# Mutating a nanobody against a GCR1-like domain

The starting design is a 126-residue nanobody, and its target is a transcription activator GCR1-like domain-containing protein from the Chaetomiaceae. All structures and binding effects here are model predictions, so experiments might tell a different story.

Target sequence: MTVAQQGPPQIRFPRTLRTVGDLYRLWRHGFAMMPSIDELEKRWGSRWRLRDERQLFSMRKVVIDEVVRLACARGWPEEDAVHELEKRRAEGGNLSLNALAKQLKAAQKS

Starting nanobody: DVQLVESGGGLVQAGGSLRLSCAASGFTFSDYVMYWGRQAPGKGREWVSGIFPSGSLTAYASSVKGRFTISRDNAKNTLYLQMNNLKPEDTALYYCVKDREPGYSRPPNYLPNLYWGQGTQVTVSS

Modelled complex:
């Protein structure tokens, strides 16, 4: 019944996500009773984000933004970009999503 | 061809345990969210549990939380449901369900439009 809510829901971002694919799936499609991140962002902007999770959200968004950028740059479906970025994460030493995001941010600055 | 073949159902006394299995073929199993659903006699289909492609995120209906555990073995293309402390109200036909990935936002109520197996019967006697 998300349509009837007066204010933003209090939703914790799952911390168990380890792969680009799992993150992407949650971001675009949600899971169980959790709305997709896209839906939350569209309806509430940043107001649904818990204060103590702002950095976590930011680092996850870096990964999603790179999926979109890579897909656009290569003319791929986003799912192919997900698999390519996941390959980089795994072969780069089985990076955490935070570590992958840090590498992606560093590449943007150079 | 997508195939989902459930097994492990049977007759069990209340308080007992069962482990359901679902052998999947015809698609890249490790790319998909998978679900267990069930249908009790005279009732509609009910979502039971779900699990993300890598197994990193799981969810459960409130009626089974703490008693059931969903898991997967991507090397064997197999989905599992460990059911403990079974109750008569758990009696149902249990289905393995494949997410219809990919696409975009989906409402939680699209479950009937997913790919369902043939089911395995679980009967819990008192």
């Amino acid at each position: 019944m998300t349509v009837a809510q007066q204010g933003p829901p209090q939703i914790r971002f799952p911390r168990t996500l380890r792969t680009v694919g799992d993150l992407y799936r949650l971001w675009r499609h949600g899971f169980a009773m959790m709305p997709s991140i896209d839906e939350l962002e569209k309806r509430w902007g940043s107001r649904w984000r818990l204060r103590d999770e702002r950095q976590l959200f930011s680092m996850r968004k870096v990964v999603i933004d790179e999926v979109v950028r890579l897909a656009c740059a290569r003319g791929w479906p986003e799912e192919d970009a997900v698999h390519e970025l996941e390959k980089r994460r795994a072969e780069g030493g089985n990076l955490s999503l935070n570590a992958l995001a840090k590498q992606l941010k560093a590449a943007q600055k150079s | 061809d997508v195939q989902l073949v459930e097994s492990g159902g049977g007759l069990v006394q209340a308080g007992g345990s069962l482990r359901l299995s679902c052998a999947a073929s015809g698609f890249t199993f490790s790319d998909y969210v998978m679900y267990w659903g069930r249908q009790a006699p005279g009732k509609g289909r009910e979502w039971v549990s779900g699990i993300f492609p890598s197994g990193s995120l799981t969810a459960y209906a409130s009626s089974v939380k703490g008693r059931f555990t969903i898991s997967r073995d991507n090397a064997k293309n197999t989905l599992y449901l460990q059911m403990n402390n079974l109750k008569p109200e758990d009696t149902a036909l249990y289905y393995c369900v494949k997410d219809r990935e990919p696409g975009y936002s989906r409402p939680p109520n699209y479950l009937p439009n997913l790919y369902w197996g043939q089911g395995t019967q679980v009967t819990v006697s008192s």

Residues are numbered sequentially along each chain, not by an antibody scheme.

The binder's CDR2 lies across a target loop and the neighboring helix. Its S54 and S56 hydrogen-bond to target D22, while F52, L57 and A59 gather around target F31. From CDR1, V33 rests on target R25 and F31, and framework W47 touches target A32. In CDR3, D99 forms a salt bridge with target R25, P102 leans on target E79, and G103 makes a backbone hydrogen bond to target H29.

Each step mutates the baseline, meaning the best design so far.

## Step 1: P102L

Q: Would P102L change how strongly the nanobody is predicted to bind?

A: No, essentially not. Leucine at this CDR3 position rests against target E79, just as proline does. Binder D31 picks up a hydrogen bond and packing with target H83, to no clear benefit. The baseline keeps proline.

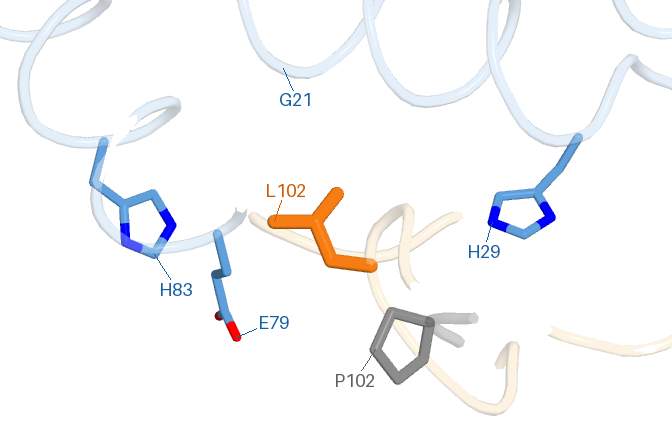
P102L near target G21, H29, E79 and H83, with the old side chain gray, the new one orange and target residues blue. Dashes in these pictures mark polar contacts in a single prediction; the discussion ignores those that don't recur across predictions.

## Step 2: Y104F

Q: Does Y104F leave predicted binding intact?

A: Yes, essentially untouched. The CDR3 tyrosine only grazes target H29, while phenylalanine makes a backbone hydrogen bond to it. The tyrosine hydroxyl seems dispensable in this design, but removing it gains nothing, so Y104 stays.

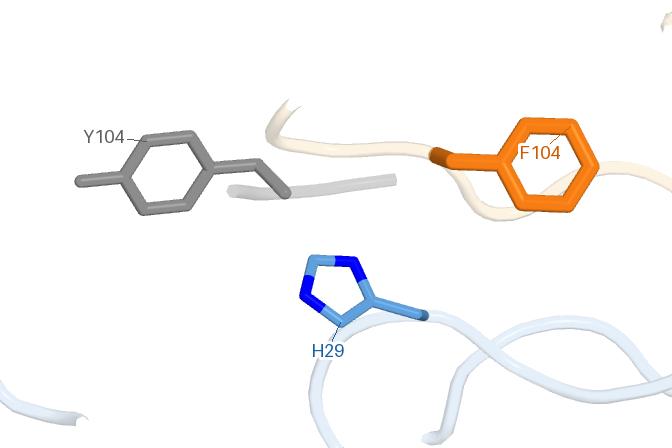
Y104F beside target H29, with the old binder laid onto the new pose.

## Step 3: S56R

Q: Does S56R make this a weaker binder in the model?

A: Yes, a weaker one. In CDR2, S56 hydrogen-bonds to target D22 and makes a backbone hydrogen bond to target T16. With arginine, the model finds no reliable placement. A positive charge might seem a good partner for D22, but this long side chain may not fit, and it could be repelled by target R18. Serine stays.

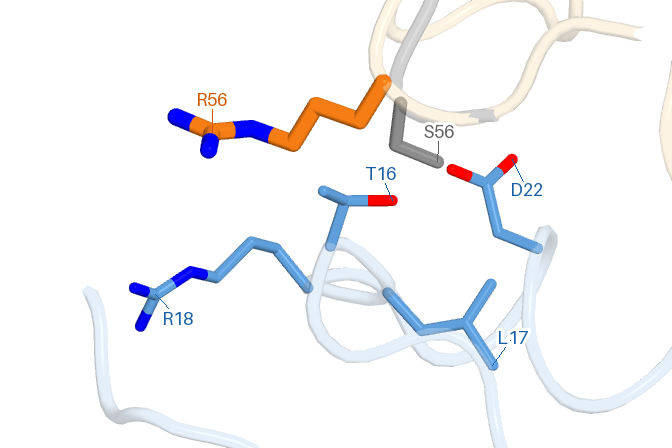
S56R with target T16, L17, R18 and D22.

## Step 4: T58Q

Q: What does T58Q do to predicted affinity?

A: Nothing meaningful. Either residue at this CDR2 position only brushes target F31. Elsewhere, binder Y104 gains packing on target Y24, E79 and V82, while binder V33 loses touch with F31. The baseline is unchanged.

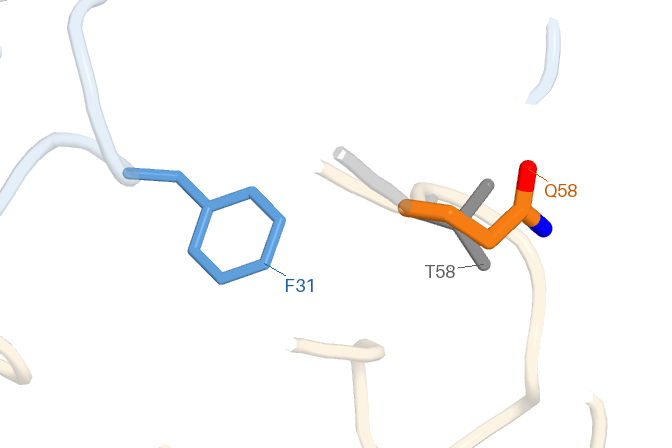
T58Q next to target F31.

## Step 5: S56V

Q: Up, down or flat: predicted binding after S56V?

A: Down, a long way. The model cannot settle on a pose. Valine is branched and has no hydroxyl, so it cannot reproduce serine's side-chain hydrogen bond to target D22, which probably contributes to the drop. The mutation is discarded.

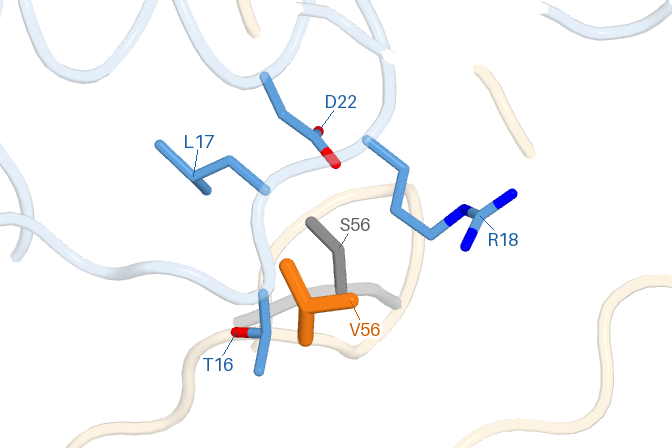
S56V among target T16, L17, R18 and D22.

## Step 6: F52L

Q: Does F52L hurt or help predicted binding?

A: It helps. The CDR2 phenylalanine spreads over target L17, D22, R25, L26 and F31, whereas leucine touches only D22 and F31. Binder V33 also loses its contact with F31.

The neighbors gain, however. Binder S54 now packs against target T19, and binder S56 adds packing on L17 and a backbone hydrogen bond to D22. A plausible reading is that the smaller side chain lets CDR2 settle more closely. F52L joins the baseline.

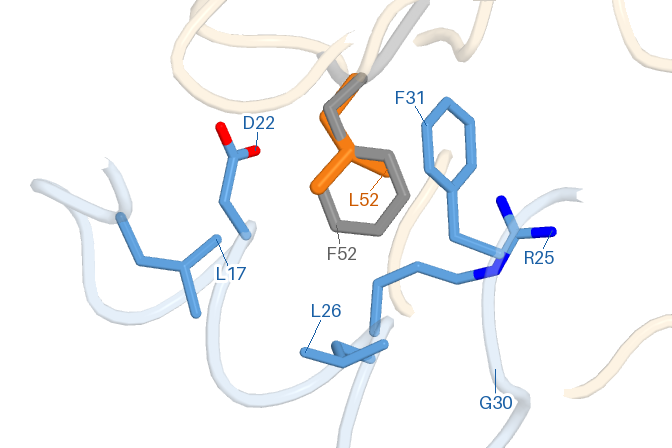
F52L with target L17, D22, R25, L26, G30 and F31.

## Step 7: S56H

Q: Is the nanobody expected to bind any differently with S56H?

A: Yes, more weakly. Histidine keeps the backbone hydrogen bond to target T16 and leans on R18, but gives up serine's bonds to D22 and its packing on L17. Binder S54 also loses target T19. The ring is polar, yet perhaps too bulky to sit where serine does. The baseline keeps S56.

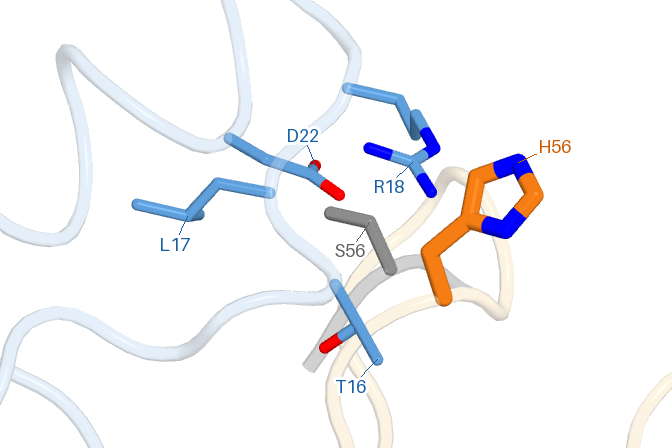
S56H alongside target T16, L17, R18 and D22.

## Step 8: R106V

Q: Does predicted binding survive R106V?

A: Yes, virtually unchanged. The CDR3 arginine lies against target H29, and valine makes no lasting contact. Binder G103 gains a backbone hydrogen bond to H29, so either that compensates or the arginine contributes little. R106 remains.

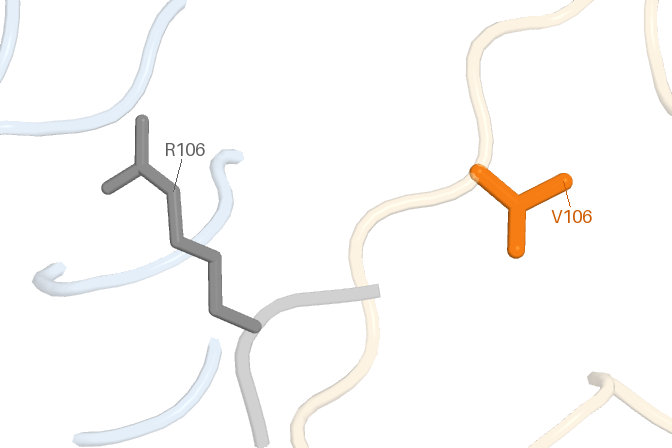
R106V, with the old binder laid onto the new pose and no target residue close enough to draw.

## Step 9: S56A

Q: Is the S56A nanobody predicted to be a weaker binder?

A: Yes, much weaker. No dependable pose emerges. Alanine is serine without its hydroxyl, so crowding is an unlikely explanation. The result suggests that this position needs side-chain hydrogen bonding, which serine supplies to target D22. Alanine is dropped.

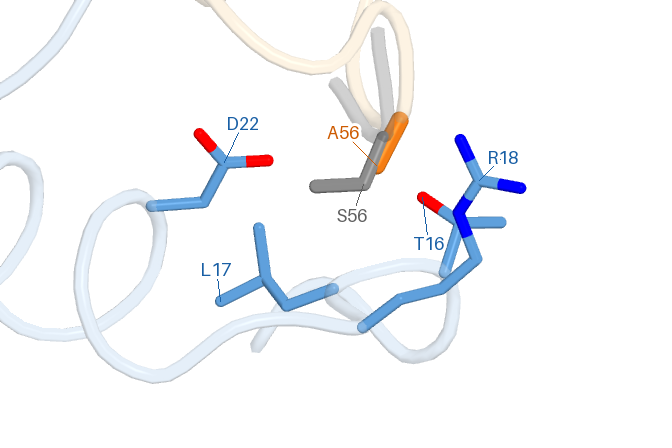
S56A facing target T16, L17, R18 and D22.

## Step 10: S56D

Q: How does S56D affect computed affinity?

A: It raises it. Aspartate keeps the backbone hydrogen bonds to target T16 and D22, and packs against L17, R18 and D22. In place of serine's side-chain bond to D22, it hydrogen-bonds to the target backbone at R18 and T19, and to the T19 side chain. Binder G55 gains a backbone bond to D22.

There are costs: D56 sits near the like charge of D22, binder S54 loses its side-chain bond to D22, and binder Y104 leaves target G21 and V82. Still, a short carboxylate is well suited to accepting bonds from backbone NH groups and a threonine hydroxyl, which likely outweighs them. S56D enters the baseline.

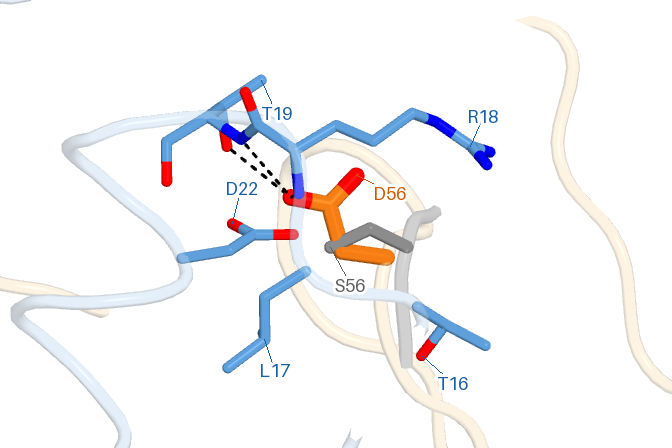
S56D with target T16, L17, R18, T19 and D22.

## Step 11: P53R

Q: After P53R, is predicted binding up, down or flat?

A: Sharply down. The CDR2 proline hardly touches target D22, while arginine makes a backbone hydrogen bond to it and a salt bridge with target E79. But although binder D56 gains packing on T16, it loses L17, binder S54 loses T19, and binder G55 loses its bond to D22. Proline may be holding the loop in a shape worth more than a salt bridge. It stays.

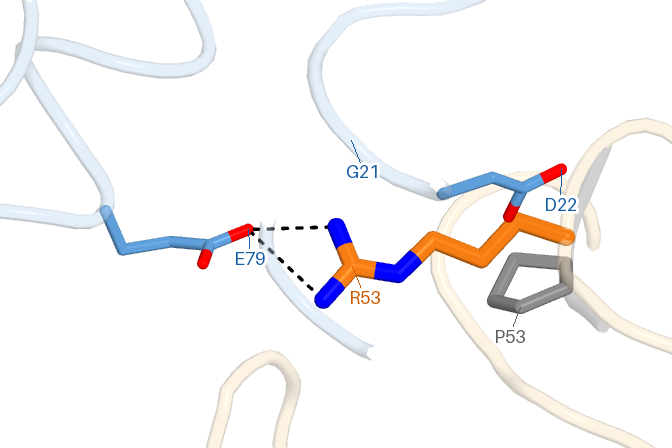
P53R near target G21, D22 and E79.

## Step 12: D56Y

Q: In the model, does D56Y help binding or hurt it?

A: It hurts badly. Tyrosine lies against target T16 and R18 and keeps the backbone bond to T16, but aspartate's bonds to R18, T19 and D22 disappear. Binder S54 and G55 lose their backbone bonds to D22 too. S54 recovers its side-chain bond and Y104 some packing, apparently too little to make up for a ring that seems oversized here. D56 is retained.

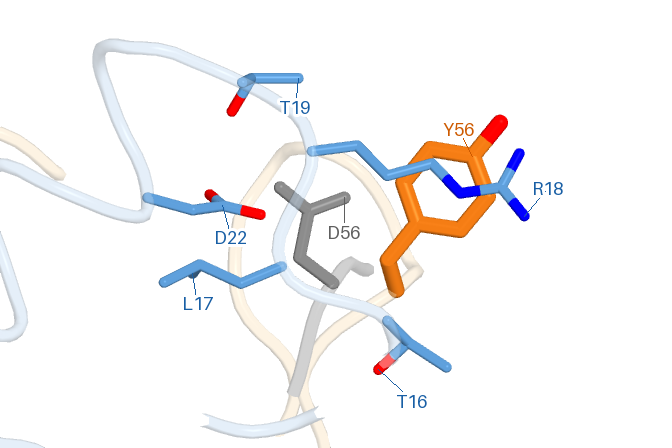
D56Y among target T16, L17, R18, T19 and D22.

## Step 13: V33S

Q: Would V33S alter predicted binding?

A: Yes, it weakens it greatly. This CDR1 valine packs against target R25, and with serine the model offers no trustworthy complex. The smaller, polar residue probably removes nonpolar support from the arginine's long side chain. Valine stays.

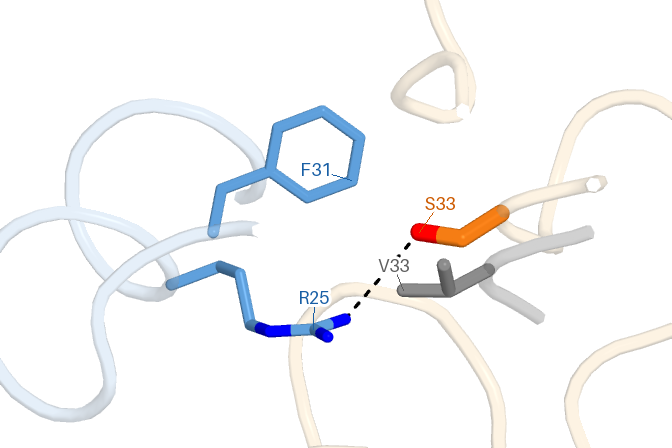
V33S beside target R25 and F31.

## Step 14: P53K

Q: Does P53K preserve predicted binding?

A: No, it severely impairs it. Proline's contact with target D22 is marginal, yet lysine leaves the pose uncertain. As with arginine, the cause could be the loss of proline's rigidity or the arrival of a long, positive side chain, and these mutations cannot separate the two. The baseline keeps P53.

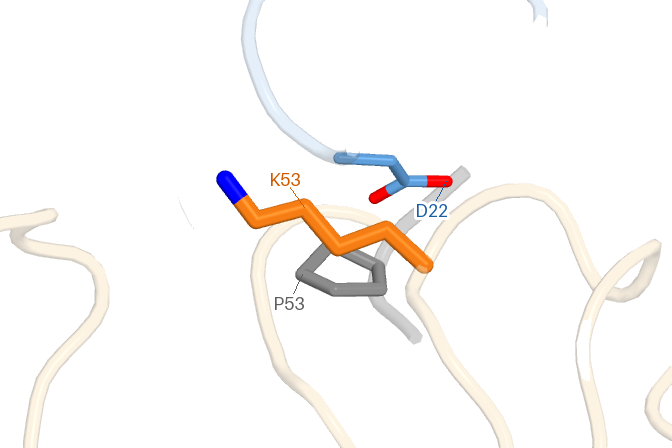
P53K next to target D22.

## Step 15: D99E

Q: Might D99E make the nanobody a weaker binder in the predictions?

A: Not weaker; stronger, in fact. In the current baseline, D99 in CDR3 no longer makes steady contact with the target. Glutamate restores the salt bridge to target R25, presumably because its extra methylene gives the same charge more reach. Binder Y104 also gains a backbone hydrogen bond to target H29 and packing on H83. D99E is carried forward.

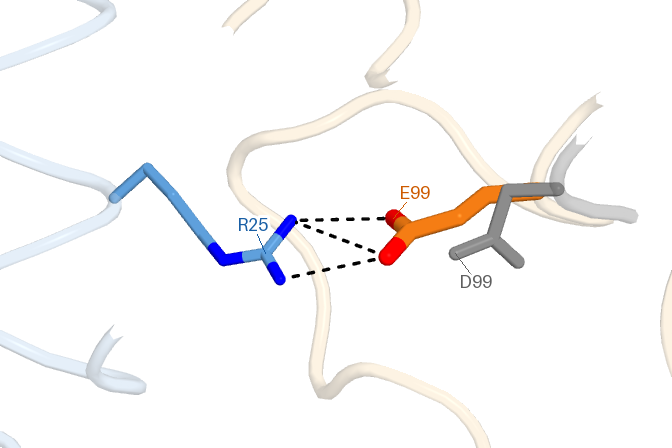
D99E with target R25.

## Step 16: S105P

Q: What happens to modelled affinity with S105P?

A: It falls steeply. The CDR3 serine only skims target H29 and E79, and proline has no stable contact. Binder G103 gains a backbone bond to H29, but Y104 loses its packing on E79 and H83. Proline's restricted backbone may pull this neighbor out of position. S105 stays.

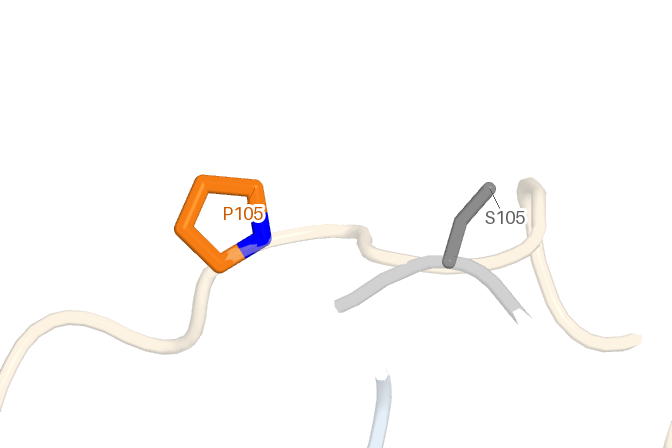
S105P, with the old binder laid onto the new pose and no target residue near enough to show.

## Step 17: Y35D

Q: Up, down or flat: expected binding with Y35D?

A: Far down. The CDR1 tyrosine just grazes target R25, and aspartate makes no persistent contact. In CDR2, binder S54 gains a bond to target D22 and L57 packs on L17, but G55 and D56 lose backbone bonds to D22, and D56 loses its bond to the T19 side chain. The tyrosine may support the binding loops, though its own contacts don't explain the loss. It is kept.

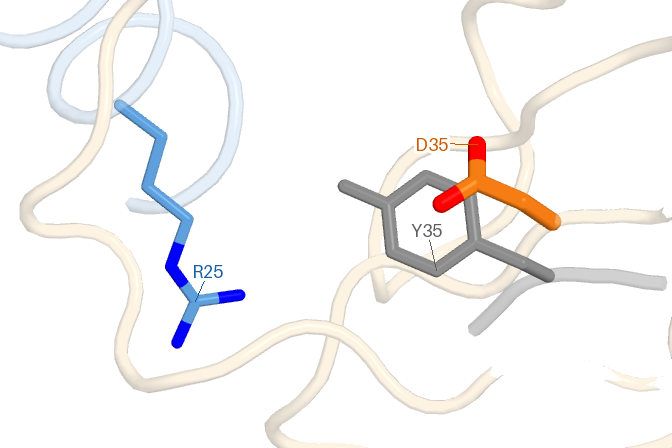
Y35D near target R25.

## Step 18: G55A

Q: Is G55A predicted to hurt or help binding?

A: Neither. The CDR2 glycine makes a backbone hydrogen bond to target D22, while alanine only brushes that residue. This bond appears expendable on its own. The baseline keeps glycine.

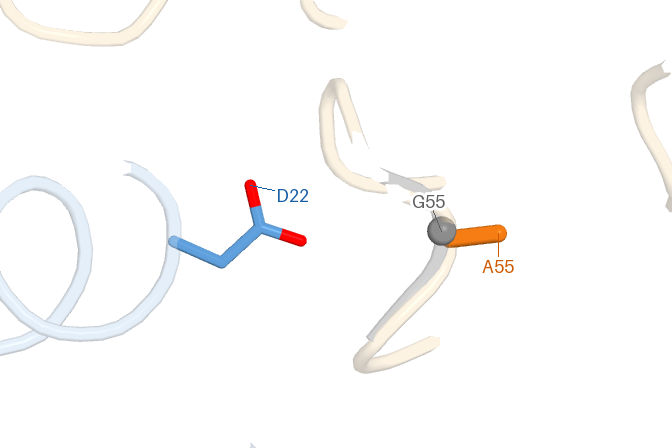
G55A beside target D22.

## Step 19: I51V

Q: Would the model have I51V binding any differently from the baseline?

A: No, about the same. Isoleucine and valine at this CDR2 position both make only glancing contact with target F31, so trimming a carbon changes little. I51 stays.

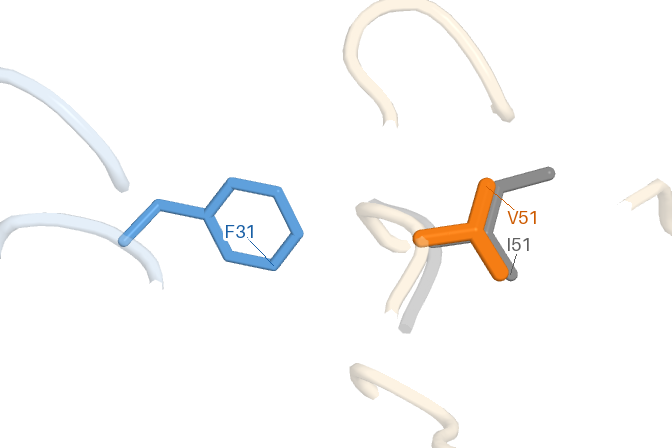
I51V next to target F31.

## The final design

The best design carries F52L, S56D and D99E. It is predicted to bind far better than the starting nanobody, and the model is confident in its interface.

Final nanobody: DVQLVESGGGLVQAGGSLRLSCAASGFTFSDYVMYWGRQAPGKGREWVSGILPSGDLTAYASSVKGRFTISRDNAKNTLYLQMNNLKPEDTALYYCVKEREPGYSRPPNYLPNLYWGQGTQVTVSS

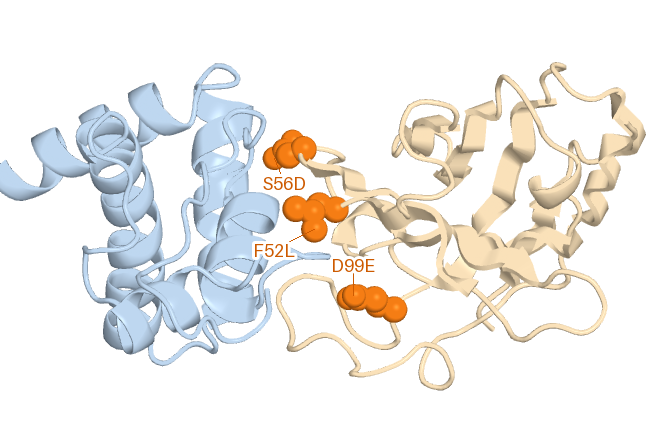
The final complex, with the target pale blue, the binder pale orange and side chains that differ from the start as orange spheres.

## What this target wants

The predictions favor a CDR2 fitted closely to target T16 through T19 and D22. Binder position 56 wants a short side chain that can hydrogen-bond: aspartate does best and serine is workable, while alanine, valine, histidine, arginine and tyrosine all lose ground. S54 adds a backbone bond to D22, and leucine at 52 is preferred to phenylalanine.

Around target F31, the modelled interface uses the binder's nonpolar V33, L52, L57 and A59. Target R25 favors an acid with enough reach, glutamate at binder position 99. Further along CDR3, G103 makes a backbone bond to R25, P107 rests on R25 and H29, and Y104 meets Y24, H29, E79 and H83.

The substitutions tried at binder positions 51, 55, 58, 102, 104 and 106 make little predicted difference. The ones to avoid are serine at 33, aspartate at 35, arginine or lysine at 53, and proline at 105. Y35, P53 and S105 hardly touch the target, yet the predictions favor keeping them, probably because they help position the residues that do.